Researcher: The binder covers a surface of helices and loops on a bacterial ankyrin repeat domain-containing protein. It is a nanobody, numbered sequentially along its chain rather than by an antibody scheme.

The target sequence is: MVNREWLDATAAGDTTRVRALLDAGTNIDALDKHGQTALMNAARRGDAELVRLLVDRGANLDHTAKYRLTALMLAVINDRADVVRILVAAGADREMKGSKGHFARTPLQYAEEHGRAHLADILRSGT

The starting nanobody is: QVQLVESGGGLVQPGRSLRLSCAASGYDDFILGMAWYRQAPGKQRELVASIFSGGSTYYADSVKGRFTISRDNGKNTVYLQMNSLKPEDTAVYYCNVDYEDYWGQGTQVTVSS

In silico complex, binder last:
């Protein structure tokens, strides 16, 4: 269970409040009611500044939730190129597949199948 | 109980427009994405368009520039605006939640030359 201040600060992308909450000992990998970490939610919406902060502060890059999706896969699904670059550079697992349907793909497979050549380039190069 | 109810199909001449609607009920308030598929006689069901919770969309090449997927804020209702319809768009159209293998009755779109 994660406190309301952490949920509000991370949803708002308020990096000042997020830093303060982390300094006060908030669990960086705290799960919301859907089993998502702040990193996953920031990745999904494309908040590269917050993603960079969470990565630098040691967030778990490879946590999975609904359909075994990771933050990297959520960024690929939502076409968040800057986030994909950050996560790949940080060493996020690029081989993990979702559990069902069109999610049962690696990030690269998903990008290729959905015409995301720019993401596929990032995912192949490791940059 | 989960339910998907598609509507808005019909018989139209080439070049005309239709707007499809889908109401999804019985799902929780965390849906990763909604989509439209279509199935023509003798063919496999194919993905037409998707809209994801982060706001990004996907379109099959055959419909890019002609079809627009959209979604009501705070509702599990998805729409497909289909412009410049072609005979090749003739199919039963189905909506989908999170790429799950659960389907409603669909709505028939027929574009006759």
């Amino acid at each position: 269970m994660v406190n309301r201040e952490w949920l509000d600060a991370t949803a708002a992308g308020d990096t000042t409040r997020v830093r303060a909450l982390l300094d006060a000992g908030t669990n960086i990998d705290a799960l919301d009611k859907h089993g998502q970490t702040a990193l996953m939610n920031a990745a999904r919406r494309g908040d590269a500044e917050l993603v960079r902060l969470l990565v630098d502060r040691g967030a778990n890059l490879d946590h999975t939730a609904k359909y075994r999706l990771t933050a990297l896969m959520l960024a690929v699904i939502n076409d968040r190129a800057d986030v994909v670059r950050i996560l790949v550079a940080a060493g996020a697992d690029r081989e993990m597949k979702g559990s069902k349907g069109h999610f049962a793909r690696t990030p690269l497979q998903y990008a290729e199948e959905h015409g995301r050549a720019h993401l596929a380039d990032i995912l192949r190069s490791g940059t | 109980q989960v339910q998907l109810v598609e509507s808005g199909g019909g018989l139209v001449q080439p070049g005309r427009s239709l707007r499809l609607s889908c109401a999804a009920s019985g799902y929780d308030d965390f849906i990763l994405g909604m989509a439209w598929y279509r199935q023509a006689p003798g063919k496999q069901r194919e993905l037409v368009a998707s809209i994801f919770s982060g706001g990004s969309t996907y379109y099959a090449d055959s419909v890019k520039g002609r079809f627009t997927i959209s979604r009501d804020n705070g509702k599990n209702t998805v729409y497909l605006q289909m412009n410049s319809l072609k005979p090749e768009d003739t199919a039963v159209y189905y909506c989908n939640v999170d790429y799950e293998d659960y389907w409603g009755q669909g709505t028939q779109v027929t574009v006759s030359s």

Modeller: That surface mixes basic residues such as R44, K66 and K100 with aromatic ones such as Y67, H102 and F103. All structures and binding effects here are computed by a prediction model, not measured. Each variant is compared with the parent, the best design so far.

Researcher: What does F to Q at position 30 do? In CDR1, F30 rests against target H34, and its backbone hydrogen-bonds to target K66.

Modeller: Predicted binding is essentially unchanged, so the parent stays. Q30 keeps both contacts and adds a hydrogen bond to target Q36, which may offset losing the ring.

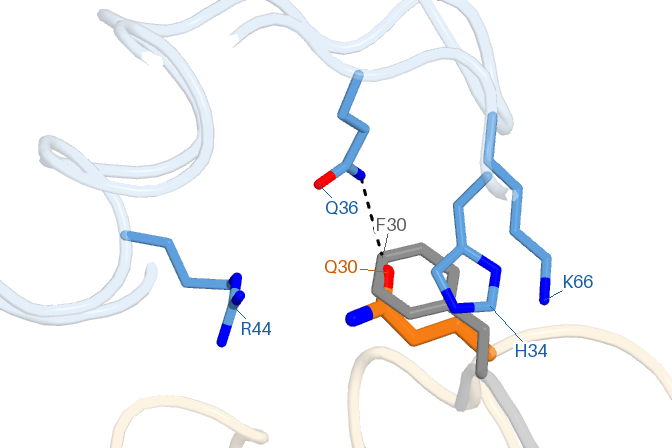
F to Q at position 30 near H34, Q36 and K66, with the old side chain gray, the new one orange and target residues blue. The close-ups each come from a single predicted structure, whose polar contacts are dashed; the description keeps to bonds found in a majority of the models.

Researcher: Take D to W at position 29 with F to N at position 52. D29 grazes target H34, while F52 in CDR2 lies against target I77.

Modeller: The pair is predicted to diminish binding and is dropped. The variant has no reliable pose. Asparagine may cover the hydrophobic I77 poorly, but the bulky tryptophan could equally be responsible.

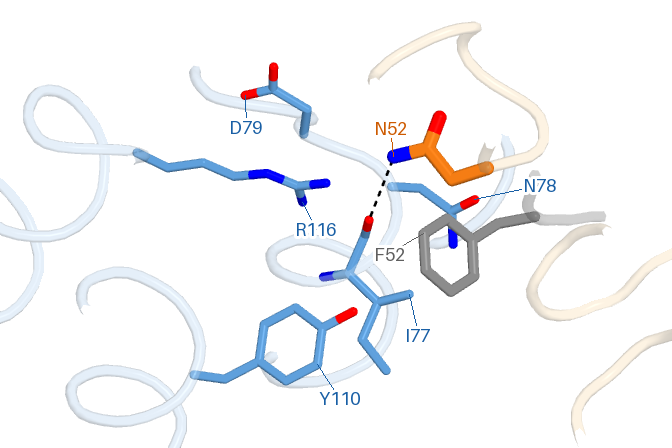
F to N at position 52, with target I77, N78 and Y110.

Researcher: And F to H at position 30 with S to R at position 56? F30 meets target H34 and K66, and S56 touches target N78.

Modeller: This is a far poorer predicted binder, and its placement is uncertain. Arginine might be repelled by the target's nearby R80, though the two edits cannot be separated.

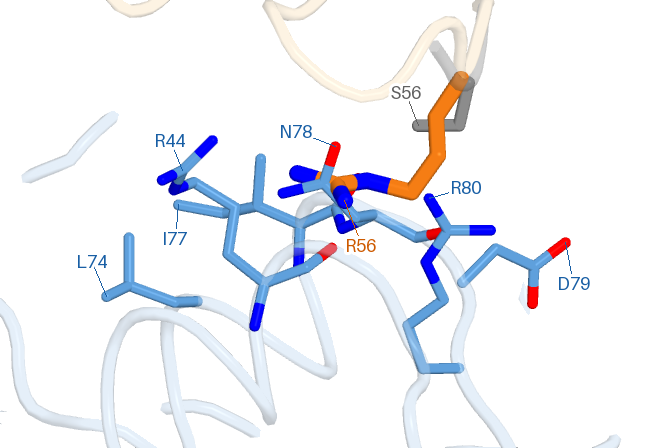
S to R at position 56, laid onto the parent's pose near target R44, N78, D79 and R80.

Researcher: In CDR3, E100 packs against and hydrogen-bonds to target Y67, and forms a salt bridge with target K100. What about E to V at position 100?

Modeller: Valine is predicted to diminish binding, so glutamate stays. No dependable pose emerges, but a valine side chain can make neither polar interaction, which probably explains the loss.

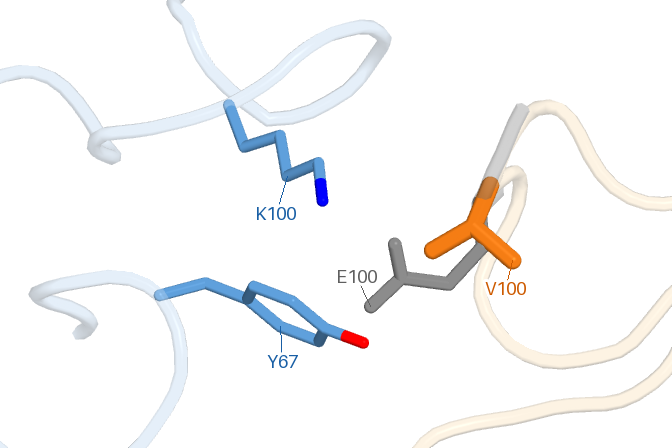
E to V at position 100, with target Y67 and K100.

Researcher: Suppose L to Q at position 32 comes with S to Q at position 56. L32 sits against target K66, Y67 and F103, and S56 against target N78.

Modeller: That gives a poorer predicted binder, without a trustworthy pose. A polar amide may suit the aromatic patch less than leucine does, although the edit at 56 could also account for it.

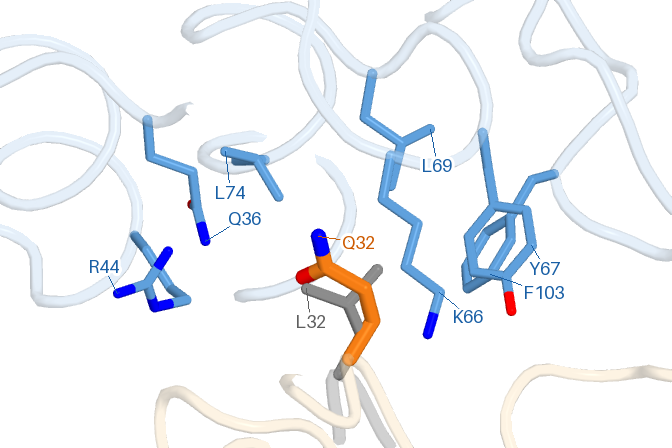
L to Q at position 32, with target K66, Y67, L69 and F103.

Researcher: How about S to D at position 53 with Y to F at position 99? S53 hydrogen-bonds to target R44, and Y99 packs against target H102 and F103.

Modeller: Together they are predicted to boost binding, and this variant becomes the parent. D53 lies against R44 and forms a salt bridge with it, while F99 keeps the tyrosine's ring contacts. The charge pair is a plausible reason, but neither edit is tested alone.

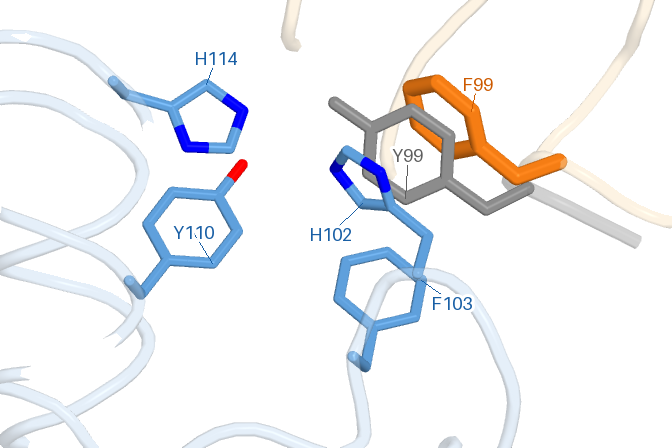
Y to F at position 99, with target H102, F103 and Y110.

Researcher: On that parent, what does S to Q at position 56 do by itself? The serine touches target N78.

Modeller: It is predicted to diminish binding and is not kept. Q56 still meets N78, but binder D29 loses a salt bridge that the parent makes with target K33. Binder L32 and Y58 also lose contact with target K66 and H114, respectively. The longer side chain may shift the whole nanobody.

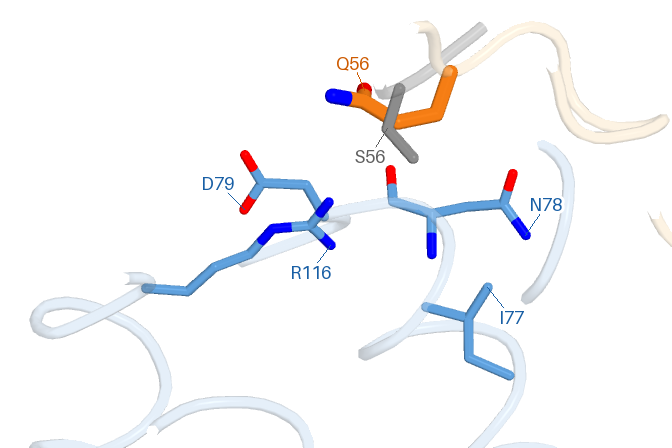
S to Q at position 56, with target I77, N78 and R116.

Researcher: Consider F to M at position 99 with E to D at position 100. F99 contacts target H102 and F103, and E100 engages target Y67 and K100.

Modeller: The result is a poorer predicted binder. M99 keeps its neighbours and reaches target Y110, and binder D28 gains a salt bridge with target K66. D100 still pairs with K100 but loses Y67, perhaps because it is shorter. Either that or the missing ring could outweigh the gains.

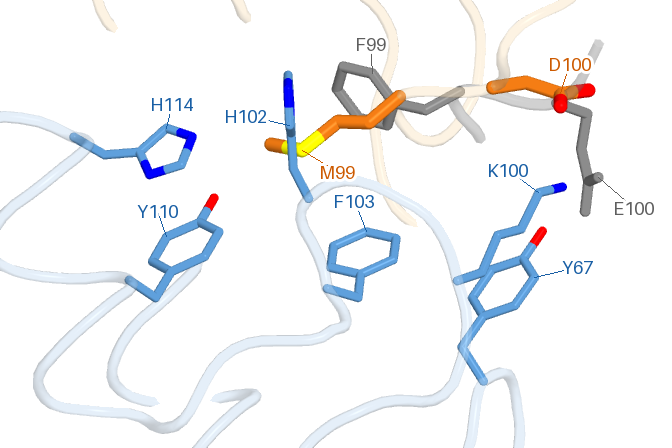
F to M at position 99 and E to D at position 100, with target Y67, K100, H102, F103 and Y110.

Researcher: In this parent, L32 nestles among target K66, Y67, L69 and F103. What happens with L to S at position 32?

Modeller: Serine is predicted to diminish binding sharply. It only brushes L69 and F103. Binder D29 also loses its bridge to target K33, and binder F30 its packing against K66. A small polar residue probably leaves this hydrophobic patch unfilled.

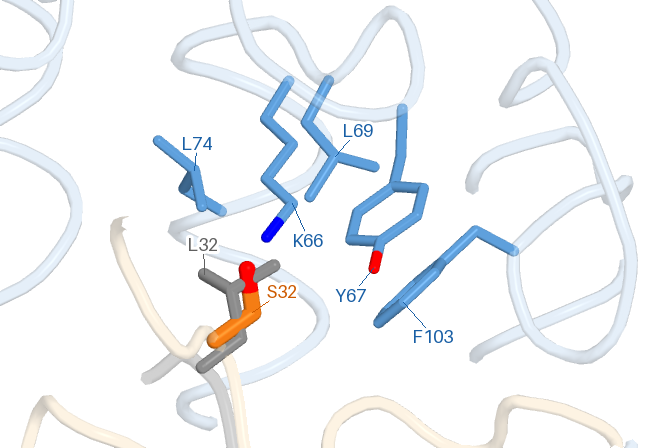
L to S at position 32, with target K66, Y67, L69 and F103.

Researcher: What of D to P at position 98? D98 forms a salt bridge with target K66, and both packs against and hydrogen-bonds to target Y67.

Modeller: Proline makes a much poorer predicted binder, with no credible pose. It removes the carboxylate and restricts the backbone, and either change could disrupt CDR3.

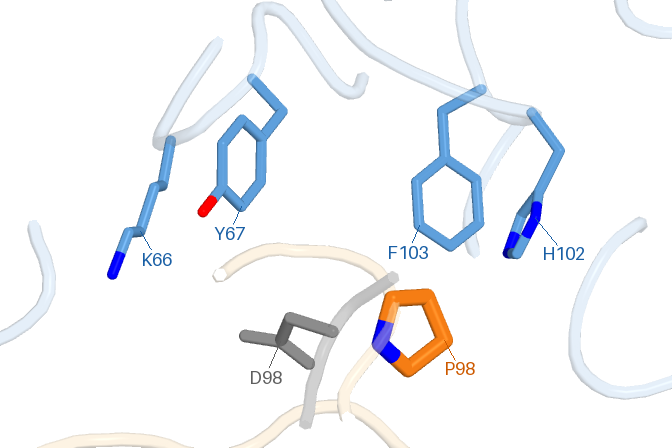
D to P at position 98, with target K66 and Y67.

Researcher: Take D to G at position 53 with S to K at position 56. D53 pairs with target R44, and S56 meets target N78.

Modeller: This combination is predicted to diminish binding greatly. G53 hardly reaches R44 or N78. K56 keeps N78 and forms a salt bridge with target D79, which apparently cannot compensate. The lost R44 pairing and the longer residue at 56 are both suspects.

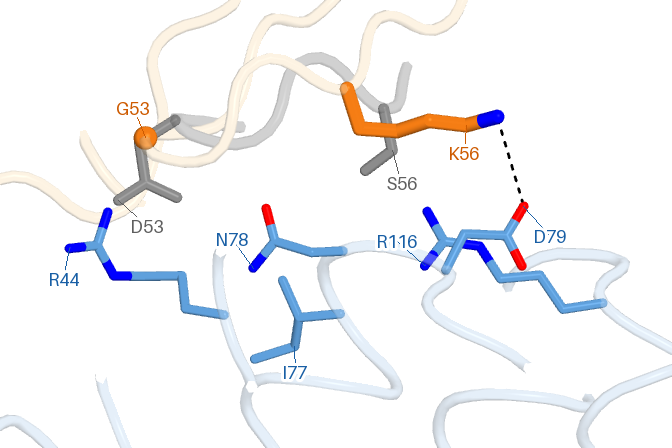
D to G at position 53 and S to K at position 56, with target R44, N78 and D79.

Researcher: And F to L at position 99, where the ring lies against target H102 and F103?

Modeller: The leucine variant is a poorer predicted binder. It touches the same residues, so contacts alone do not explain the result. A flat ring may fit those aromatic neighbours better.

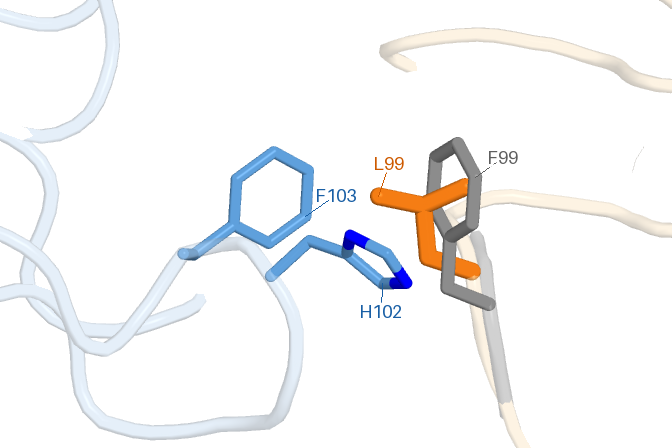
F to L at position 99, with target H102 and F103.

Researcher: What about L to M at position 32? The leucine contacts target K66, Y67, L69 and F103.

Modeller: Methionine is predicted to diminish binding. It keeps L69 and F103 and reaches target L74, but gives up K66 and Y67, while binder F52 gains contact with F103. Hydrophobicity alone seems insufficient, and leaving Y67 may be the cost.

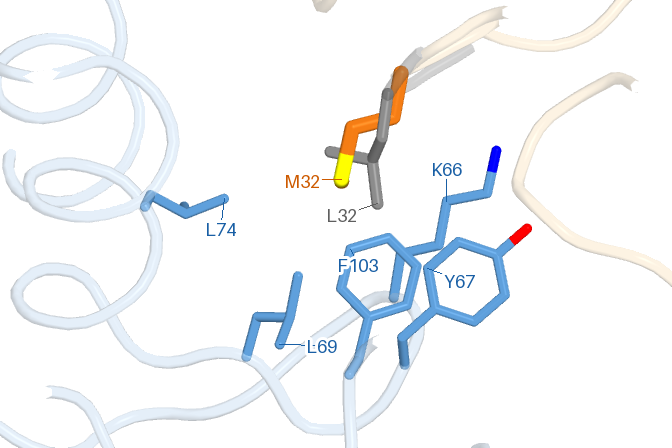
L to M at position 32, with target K66, Y67, L69, L74 and F103.

Researcher: How does F to N at position 99 fare, again replacing the ring beside target H102 and F103?

Modeller: It is a far poorer predicted binder. N99 keeps H102 but loses F103. Binder E100 gains packing against target K100, while binder D29 loses its bridge to target K33. Asparagine lacks both the ring and leucine's hydrophobic bulk, which may explain the larger drop.

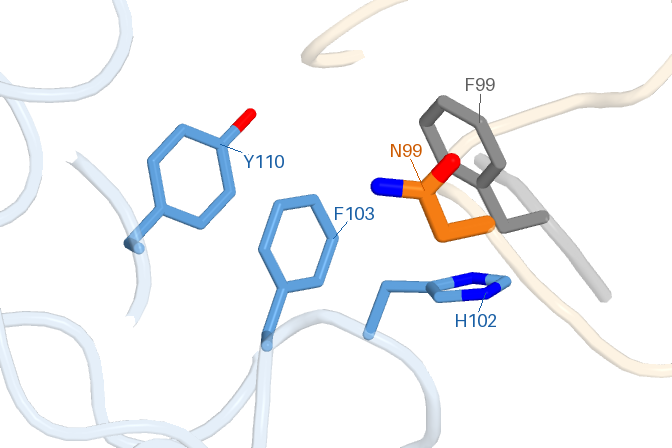
F to N at position 99, with target H102, F103 and Y110.

Researcher: And L to I at position 32, in the patch formed by target K66, Y67, L69 and F103?

Modeller: Isoleucine is predicted to boost binding, and the new parent carries it. I32 gives up K66 but holds Y67, L69 and F103, and binder Y58 gains contact with target G115. Branching closer to the backbone may fit the patch more snugly, and unlike methionine it retains Y67.

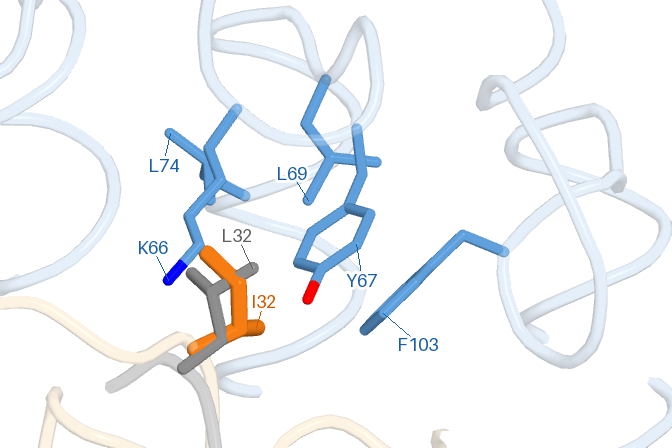
L to I at position 32, with target K66, Y67, L69 and F103.

Researcher: What about D to N at position 98 with F to M at position 99? D98 engages target K66 and Y67, and F99 rests on target H102 and F103.

Modeller: The pair is predicted to diminish binding substantially and is discarded. N98 keeps Y67 but loses the salt bridge, while M99 keeps both neighbours. Binder D29 switches from target K33 to K66, binder F30 loses packing against target Q36 and K66, and binder E100 gains packing against target K100. Losing the charge may rearrange CDR1, though methionine could share the blame.

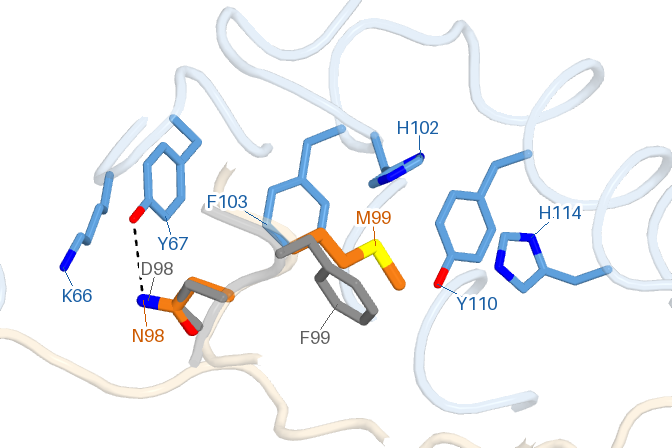
D to N at position 98 and F to M at position 99, with target K66, Y67, H102 and F103.

Researcher: Which design comes out best overall?

Modeller: The one carrying L to I at position 32, S to D at position 53 and Y to F at position 99. It is a far better predicted binder than the start, with a moderately confident interface.

Its sequence is: QVQLVESGGGLVQPGRSLRLSCAASGYDDFIIGMAWYRQAPGKQRELVASIFDGGSTYYADSVKGRFTISRDNGKNTVYLQMNSLKPEDTAVYYCNVDFEDYWGQGTQVTVSS

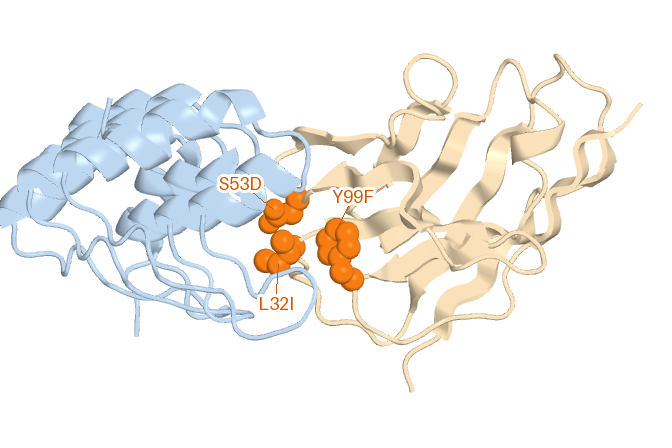
The final complex, with the target pale blue, the binder pale orange and side chains that differ from the start as orange spheres.

Researcher: So what does this target want from a binder?

Modeller: The predictions favor a hydrophobic centre flanked by acidic side chains. Isoleucine at binder position 32 covers target Y67, L69 and F103, and an aromatic ring at 99 meets target H102 and F103. Binder D53, D98 and E100 pair with target R44, K66 and K100, respectively, with the latter two binder residues also holding target Y67. Support for D53 comes only from paired edits.

In CDR2, they favor a small serine at 56 beside target N78, while binder F52 covers target I77 and the backbone at 54 and 57 hydrogen-bonds to target N78, R80 and R116. Position 30 tolerates glutamine. The predictions argue against small polar residues at 32 or 99, longer side chains at 56, and removing the acids at 98 or 100.